# Fitting a helical minibinder to a DUF1090 protein

The surface covered by this binder is mostly helical, with a stretch rich in aspartate and glutamate, scattered lysines and leucines, and a loop near the N-terminus. It belongs to a DUF1090 domain-containing protein from Gammaproteobacteria.

Target sequence: MLKMPAQSFTRSATTVAGLLLMLATTPALASSSCEGVKGCDRKFCEIEQQLDIAQENGNKYQVAGLEKALQEAKRHCTDEGLREDLIEDIQDAKEDLAEYKADLREAEEDGDMDDRRKYQQKIEEEKIEIRQLENELSRLD

The binder has 72 residues, forming two helices joined by a loop.

Starting design: MSIEQIKKLIYYYKQLRVLQIKLRSLQRQLKMLYRLPLDPTHPASMQVIFEIEETQKDIEEVQRIIEAIKAE

Co-folded model of the target and the binder:
């Protein structure tokens, strides 16, 4: 028989859309303090602000993590690299969206109501991710 | 190779593809989180890292199942 137990290999309760919505509720402190700074310089500015806060709070584990994040950002970040990375991510996400749409069509043809609902949800989550990536790309311009 | 064996492989290759798509999306999401001014131990980042690790384990298990079916 083709069917195996319907045990999900996607055990996570957290959806991509749910995690992306958490990004939308991130502290406004990072956005307002580095307003007008773009690209890599904005990334450095935002990390440095959180580093200052962590130092004021005496949170030595957060300080160490943020110092590492700043060092890695300064080593690797270029404005061209950020733009190209976002363009690639958007293209990859659109290809993933197209794959889920094909899966939805197959589930509809097979009459599989559980898979239909599953792929409809994944399609919506992927569309949300694409919009957020496109917004990030627009902020580099 | 039997028709039933082929049908099992098609099912598990589809599951593998779905898991790989999920992994790519989680990796893109982690990159988004790292663009925010959060340390690597922030709860949002730790949750995504956890899900990446769980998804990788699921991929490995599906791959083992595929290899077992091929050996039938």
């Amino acid at each position: 028989m083709l069917k195996m137990p319907a045990q999900s290999f996607t055990r996570s309760a957290t959806t991509v859309a749910g995690l992306l919505l958490m990004l939308a509720t991130t502290p406004a402190l990072a956005s307002s303090s580095c307003e007008g700074v773009k690209g890599c310089d904005r990334k450095f500015c935002e990390i440095e602000q959180q580093l200052d806060i962590a130092q004021e709070n005496g949170n030595k584990y957060q300080v160490a993590g943020l110092e590492k994040a700043l060092q890695e950002a300064k080593r690797h970040c270029t404005d061209e690299g950020l733009r190209e990375d976002l363009i690639e991510d958007i293209q990859d996400a659109k290809e993933d969206l197209a794959e889920y749409k094909a899966d939805l069509r197959e589930a509809e043809e097979d009459g599989d109501m559980d898979d239909r609902r599953k792929y409809q949800q994944k399609i919506e989550e992927e569309k949300i991710e694409i919009r957020q990536l496109e917004n990030e790309l627009s902020r580099l311009d | 190779m039997s028709i039933e064996q082929i049908k099992k492989l098609i099912y598990y290759y589809k599951q593998l593809r779905v898991l790989q798509i999920k992994l790519r999306s989680l990796q893109r999401q982690l990159k988004m989180l790292y663009r925010l001014p959060l340390d690597p131990t922030h709860p949002a980042s730790m949750q995504v890292i956890f899900e990446i690790e769980e998804t990788q384990k699921d991929i490995e298990e599906v791959q083992r199942i595929i290899e077992a079916i091929k050996a039938e």

All structures and outcomes here are predictions from a model, and none has been checked by experiment. Each variant is made from the best design so far and compared with it. Mutations are always in the binder, and target residues are marked as such.

## 1. Arg24 to Tyr, Ser25 to Arg

This pair is expected to reduce affinity sharply. Originally, Arg24 forms a salt bridge with target Asp96, and Ser25 hydrogen-bonds to target Glu129. The variant cannot be placed reliably, so its contacts are unknown, though tyrosine cannot replace arginine's charge.

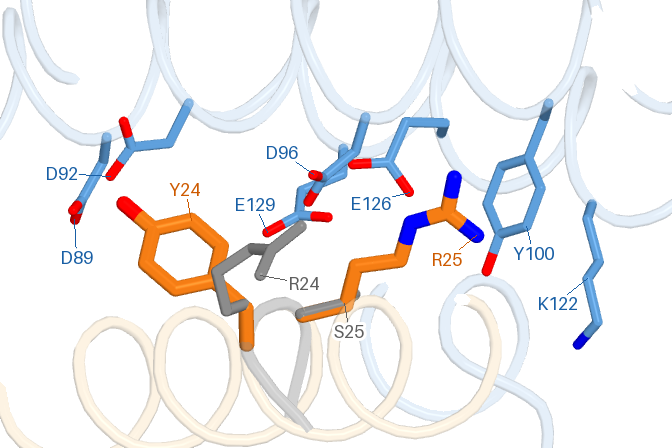
Arg24 to Tyr and Ser25 to Arg, laid onto the earlier pose near target Asp96 and Glu129, with old side chains gray, new ones orange and target residues blue. Each close-up shows one of several predicted models, with close polar atoms joined by dashes; a bond that most other predictions lack is treated as absent in the text.

## 2. Glu54 to His

By the model, this variant is about as likely to bind as the start, which is retained. His54 only grazes target Ser8 and Ser12, and the salt bridges from binder Glu54 and Asp58 to target Arg11 disappear. Those pairings seem dispensable.

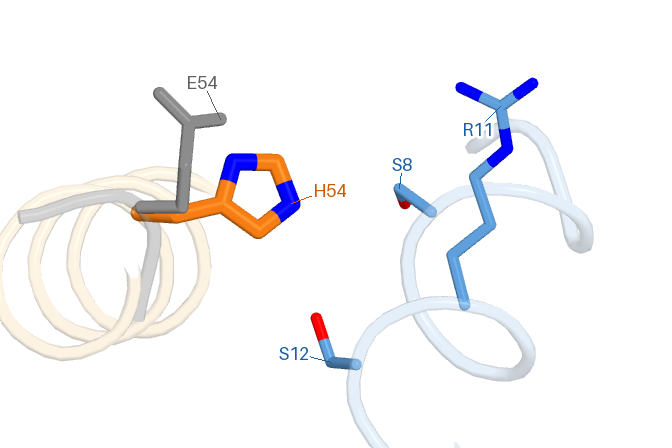
Glu54 to His beside target Ser8, Arg11 and Ser12.

## 3. Arg24 to Asp, Ser25 to Thr, Lys31 to Arg

Binding becomes far less likely, by the model. The original residues contact target Asp96, Glu129 and Asp89, respectively, while the variant has no dependable pose. Charge reversal beside target Asp96 is the main suspect, since the other mutations are conservative.

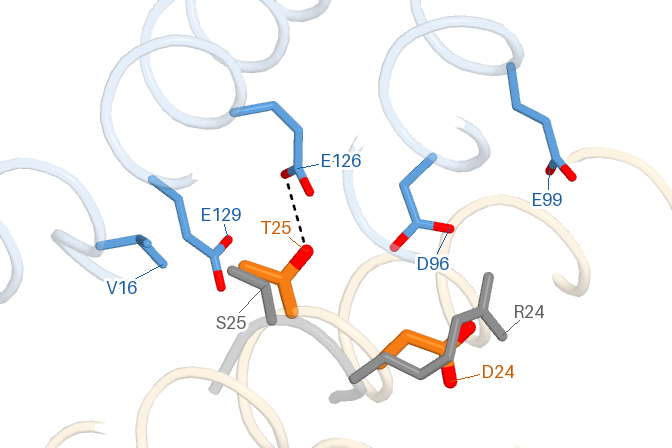
Arg24 to Asp and Ser25 to Thr near target Asp96, Glu99 and Glu129.

## 4. Ser25 to Asp, Glu61 to Thr

These mutations are expected to reduce affinity. Beforehand, Ser25 hydrogen-bonds to target Glu129 and Glu61 rests against target Phe9; afterward, the binder's placement is uncertain. Asp25 may repel the glutamate, but Thr61 could also contribute.

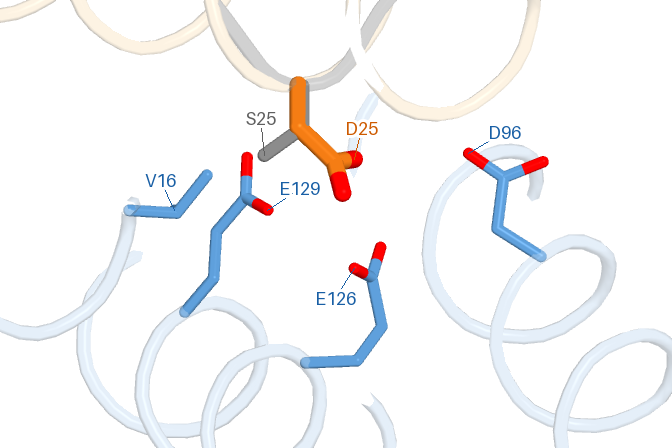
Ser25 to Asp, laid onto the earlier pose near target Glu126 and Glu129.

## 5. Leu19 to Ala, Ile21 to Arg, Ser25 to Arg

Expected affinity is essentially unchanged, so the start remains the best design so far. Arg21 adds salt bridges to target Glu99 and Asp103, and Arg25 pairs with target Glu125, Glu126 and Glu129. However, Ala19 loses leucine's contact with target Phe9, and binder Tyr11 leaves target Met4. Gains and losses may cancel. Tolerance of Arg25 here also points toward Tyr24 as the problem in variant 1.

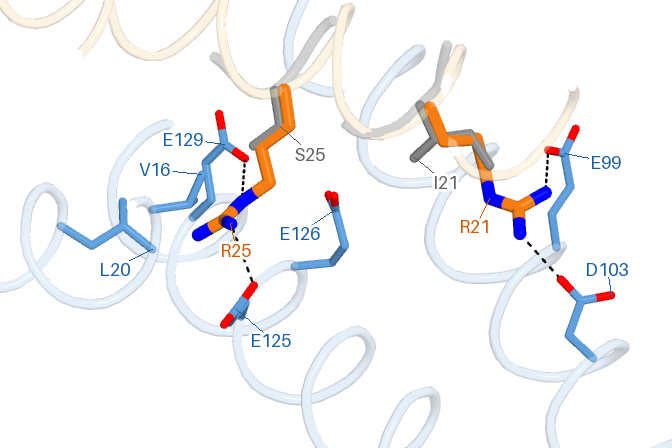
Ile21 to Arg and Ser25 to Arg with target Glu99, Asp103, Glu125, Glu126 and Glu129.

## 6. Arg28 to Leu, Arg35 to Gln, Leu38 to Phe

The model makes this variant much less likely to bind. Arg28 normally pairs with target Asp96, Glu126 and Glu129, Arg35 pairs with target Glu136, and Leu38 just brushes target Leu66. No reliable pose emerges, plausibly because neutral side chains cannot maintain those salt bridges.

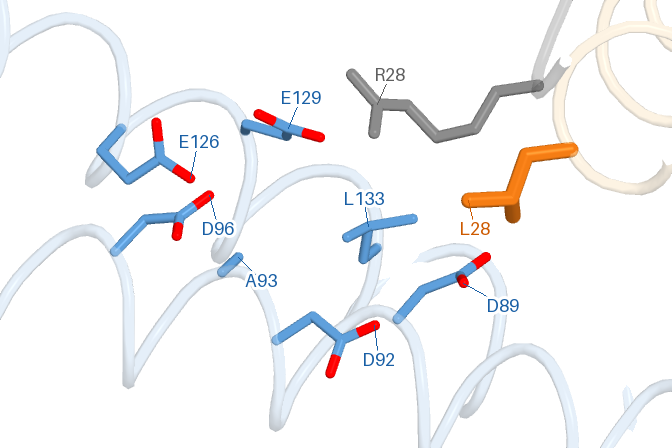
Arg28 to Leu among target Asp96, Glu126 and Glu129.

## 7. Asp39 to Leu

This mutation is expected to enhance affinity greatly, and it is carried forward. In the binder's loop, Asp39 hydrogen-bonds to target Gln62 and lies against target Gly65 and Leu66. Leucine keeps only the Leu66 contact, while binder Val18 gains packing against target Lys122. A nonpolar side chain probably suits this spot better, and shedding a negative charge may help against an acidic target.

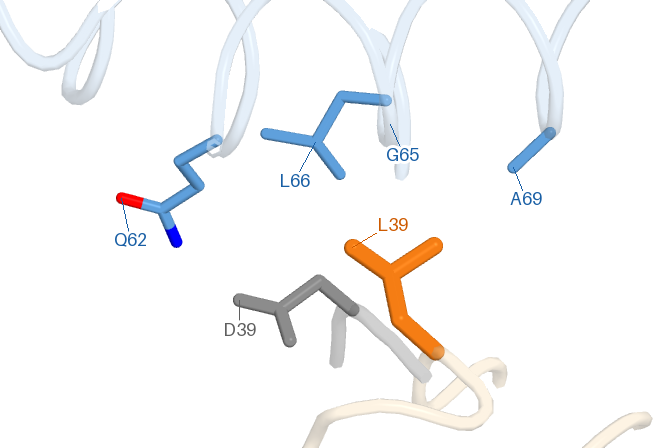
Asp39 to Leu beside target Gln62, Gly65, Leu66 and Ala69.

## 8. Tyr11 to Met, Ile21 to Val, Pro37 to Asp

A large reduction in affinity is expected. Tyr11 had touched target Met4; Ile21, target Asp96, Glu99 and Tyr100; and Pro37, target Lys43, Glu46 and Ile47. Lost packing or an acid near target Glu46 could be responsible, but without a trustworthy pose the cause stays open.

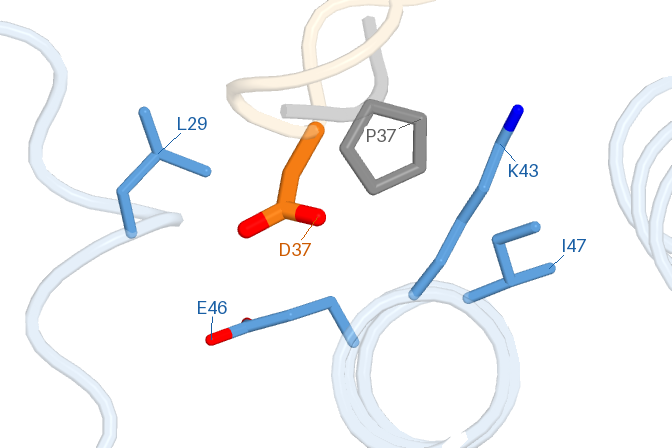
Pro37 to Asp, laid onto the earlier pose near target Lys43, Glu46 and Ile47.

## 9. Arg28 to Lys, Glu51 to Thr, Glu72 to Met

This combination is far less likely to bind, by the model. Lys28 preserves arginine's salt bridges but loses its packing against target Asp89 and Ala93, and the binder shifts. Positions 51 and 72 give up only marginal contacts. Charge alone may be insufficient at position 28, although this variant does not isolate it.

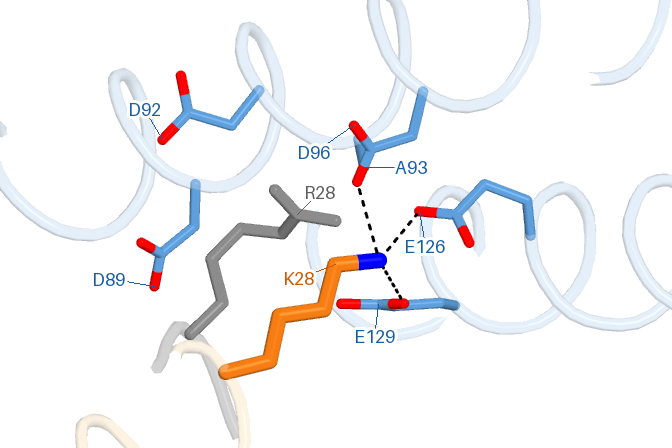
Arg28 to Lys with target Asp89, Ala93, Asp96, Glu126 and Glu129.

## 10. Ser25 to Arg, Met32 to Arg, Tyr34 to Leu

Together, these are expected to reduce affinity substantially. Met32 sits against target Leu20, Leu23, Gln132 and Leu133. Arg32 keeps only Leu133 and pairs with target Glu129, which Arg25 scarcely reaches in the shifted pose. Position 34 stays peripheral. Putting a charge into a largely nonpolar patch is a plausible cost.

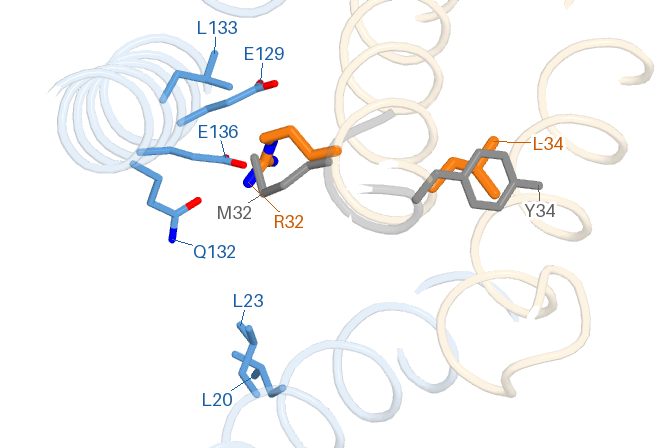
Met32 to Arg and Tyr34 to Leu with target Leu20, Leu23, Glu129 and Leu133.

## 11. Arg28 to Asp, Ala68 to Arg

By the model, the chance of binding falls steeply. Ala68 had hardly met target Leu2, whereas Arg28 had engaged target Asp96, Glu126 and Glu129. The new pose is unresolved, but an aspartate would probably be repelled by that cluster.

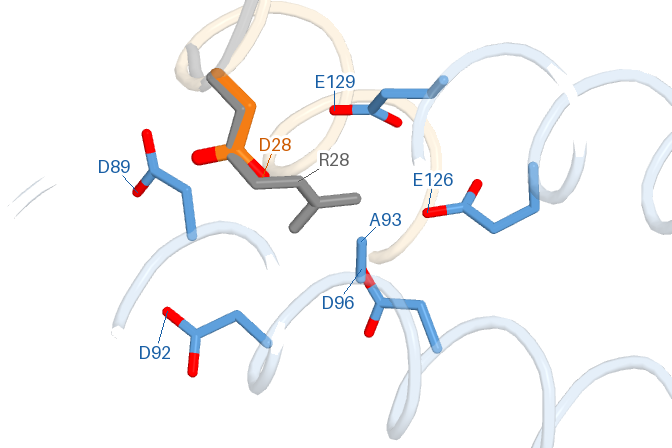
Arg28 to Asp, laid onto the earlier pose near target Asp96, Glu126 and Glu129.

## 12. Gln15 to Glu, Lys22 to Glu

The pair is expected to enhance affinity, and both join Leu39 in the best design so far. The old side chains make only glancing contacts. Now Glu15 forms a salt bridge with target Lys118 and hydrogen-bonds to target Thr10 and the backbone of Phe9, while Glu22 pairs with target Lys122. Acids appear to suit this basic patch, though their separate contributions are unknown.

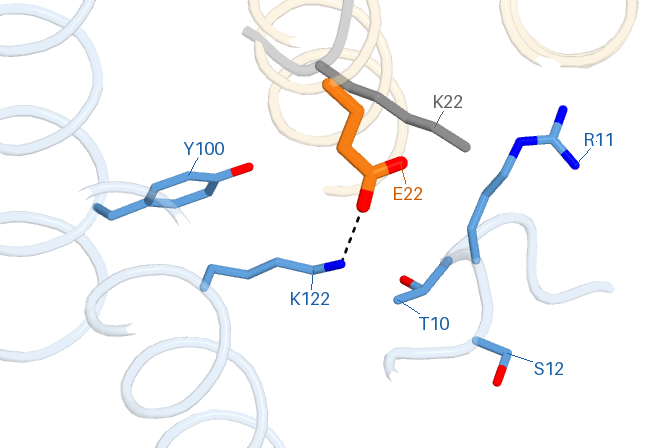
Lys22 to Glu near target Tyr100 and Lys122.

## 13. Glu15 to Gln, Leu33 to Val

Here the model finds binding much less likely. Gln15 loses the salt bridge to target Lys118 and the hydrogen bonds to the target's loop, while Val33 still meets target Leu23, as leucine did. This suggests Glu15 matters, without excluding a cost from valine, which is less favorable in helices.

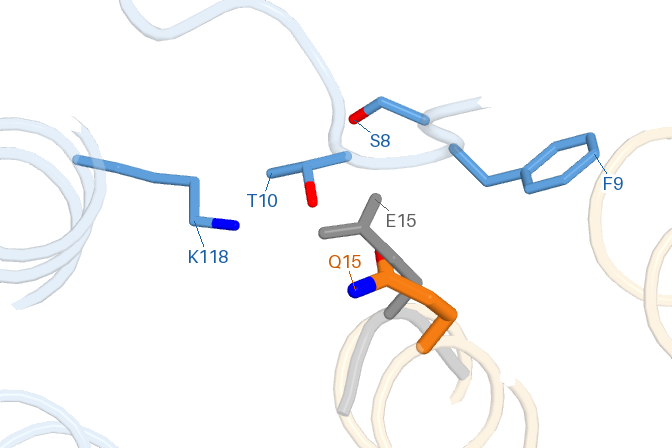
Glu15 to Gln beside target Phe9, Thr10 and Lys118.

## 14. Ile21 to Arg, Leu36 to Phe, Pro37 to Gly

This variant is more likely to bind, by the model, and all three mutations are kept. Arg21 retains isoleucine's packing partners and adds salt bridges to target Glu99 and Asp103. Position 36 exchanges target Thr26 for Arg42 and Glu136. Gly37 gives up proline's packing but preserves the backbone hydrogen bond to target Gln50. Arginine's long stem and charged tip seem well matched to the site, but the credit cannot be divided.

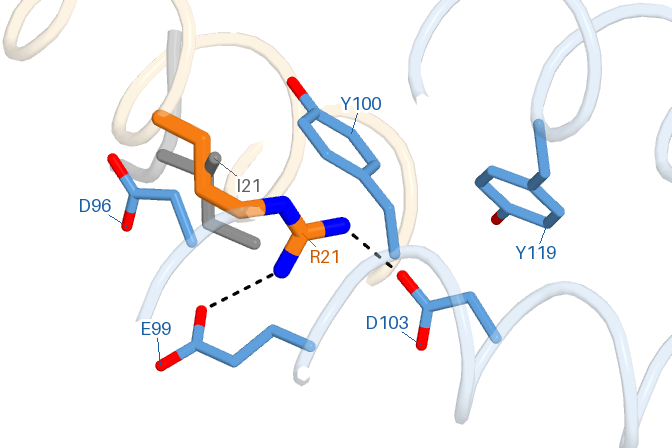
Ile21 to Arg with target Asp96, Glu99, Tyr100 and Asp103.

## 15. Val48 to Tyr

Little change in affinity is expected, and the mutation is left behind. Val48, on the second helix, has no persistent target contact. Tyrosine reaches target Leu19, packing against it and hydrogen-bonding to its backbone. The contacts do not explain why this brings no gain.

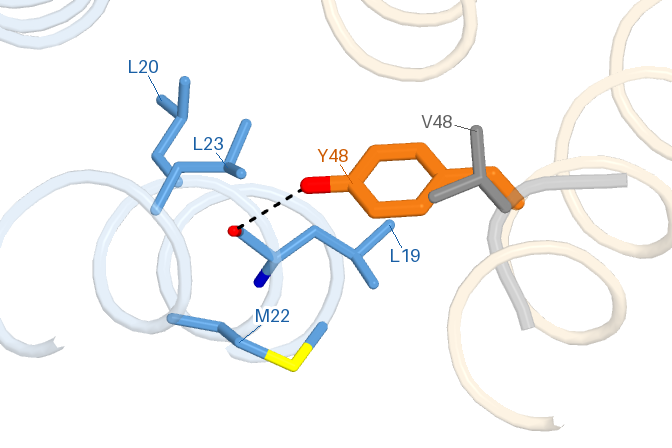
Val48 to Tyr near target Leu19, Leu20, Met22 and Leu23.

## 16. Arg28 to Phe, Leu38 to Thr, Gln47 to Met

These changes are expected to reduce affinity strongly. Phe28 lies against target Asp89, Glu129 and Leu133 but cannot form arginine's salt bridges. Positions 38 and 47 make little or no contact before or after, so position 28 is the likeliest cause.

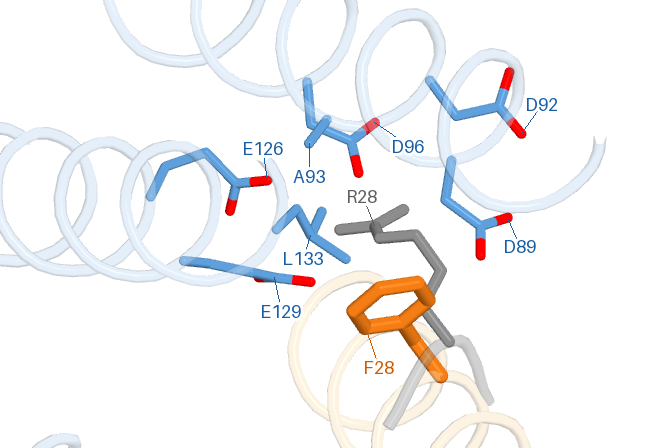
Arg28 to Phe among target Asp89, Asp96, Glu129 and Leu133.

## 17. Arg28 to Asn

On its own, this mutation leaves the design far less likely to bind, by the model. The short, neutral asparagine only skims target Asp92, losing the salt bridges to target Asp96, Glu126 and Glu129. Binder Lys31 also parts from target Asp89. This isolates the importance of Arg28 that the combined mutations suggested.

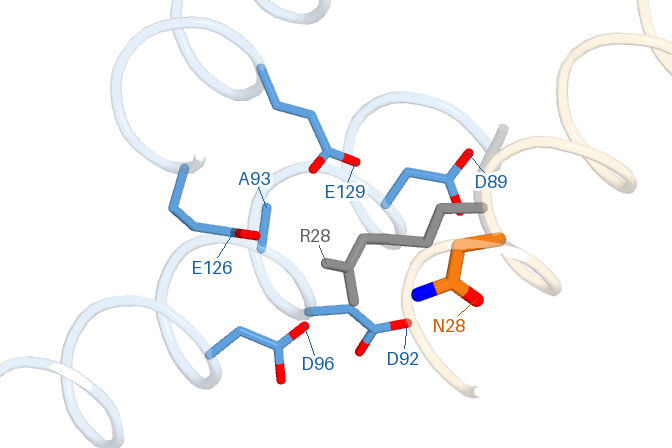
Arg28 to Asn with target Asp92, Asp96, Glu126 and Glu129.

## The resulting design

Variant 14 is the best overall, and by the model it is far more likely to bind than the start. It carries Gln15 to Glu, Ile21 to Arg, Lys22 to Glu, Leu36 to Phe, Pro37 to Gly and Asp39 to Leu.

Final sequence: MSIEQIKKLIYYYKELRVLQRELRSLQRQLKMLYRFGLLPTHPASMQVIFEIEETQKDIEEVQRIIEAIKAE

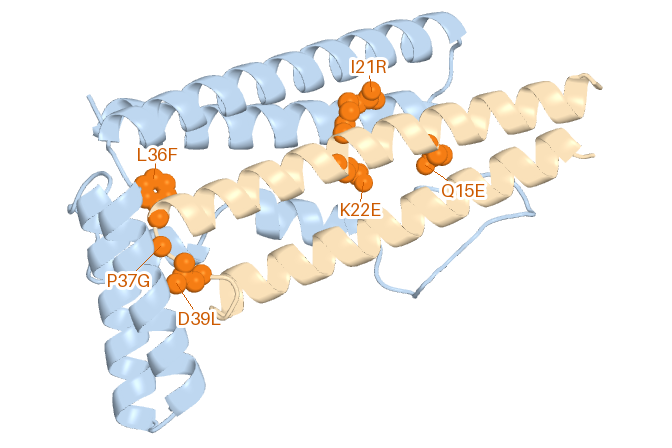
The whole final complex, with the target pale blue, the binder pale orange and side chains that differ from the start as orange spheres.

## What this target wants from a binder

The predictions favor a first helix that matches the target's local charges. Arg28 has the strongest support, reaching target Asp96, Glu126 and Glu129, with binder Arg21, Arg24, Lys31 and Arg35 lining the same acidic face. Opposite target Lys118 and Lys122, the preference appears to reverse, favoring glutamates at binder positions 15 and 22.

Nonpolar side chains complete the interface. Leucine is strongly favored over aspartate at loop position 39, where it ends up against target Ile47. Binder Met32 covers target Leu133, and the second helix rests on target Phe9.

The predictions argue against replacing Arg28, perhaps even with lysine. More tentatively, because those mutations came in groups, they disfavor acids at positions 24, 25 and 37, arginine at 32, and removing the charge of Glu15.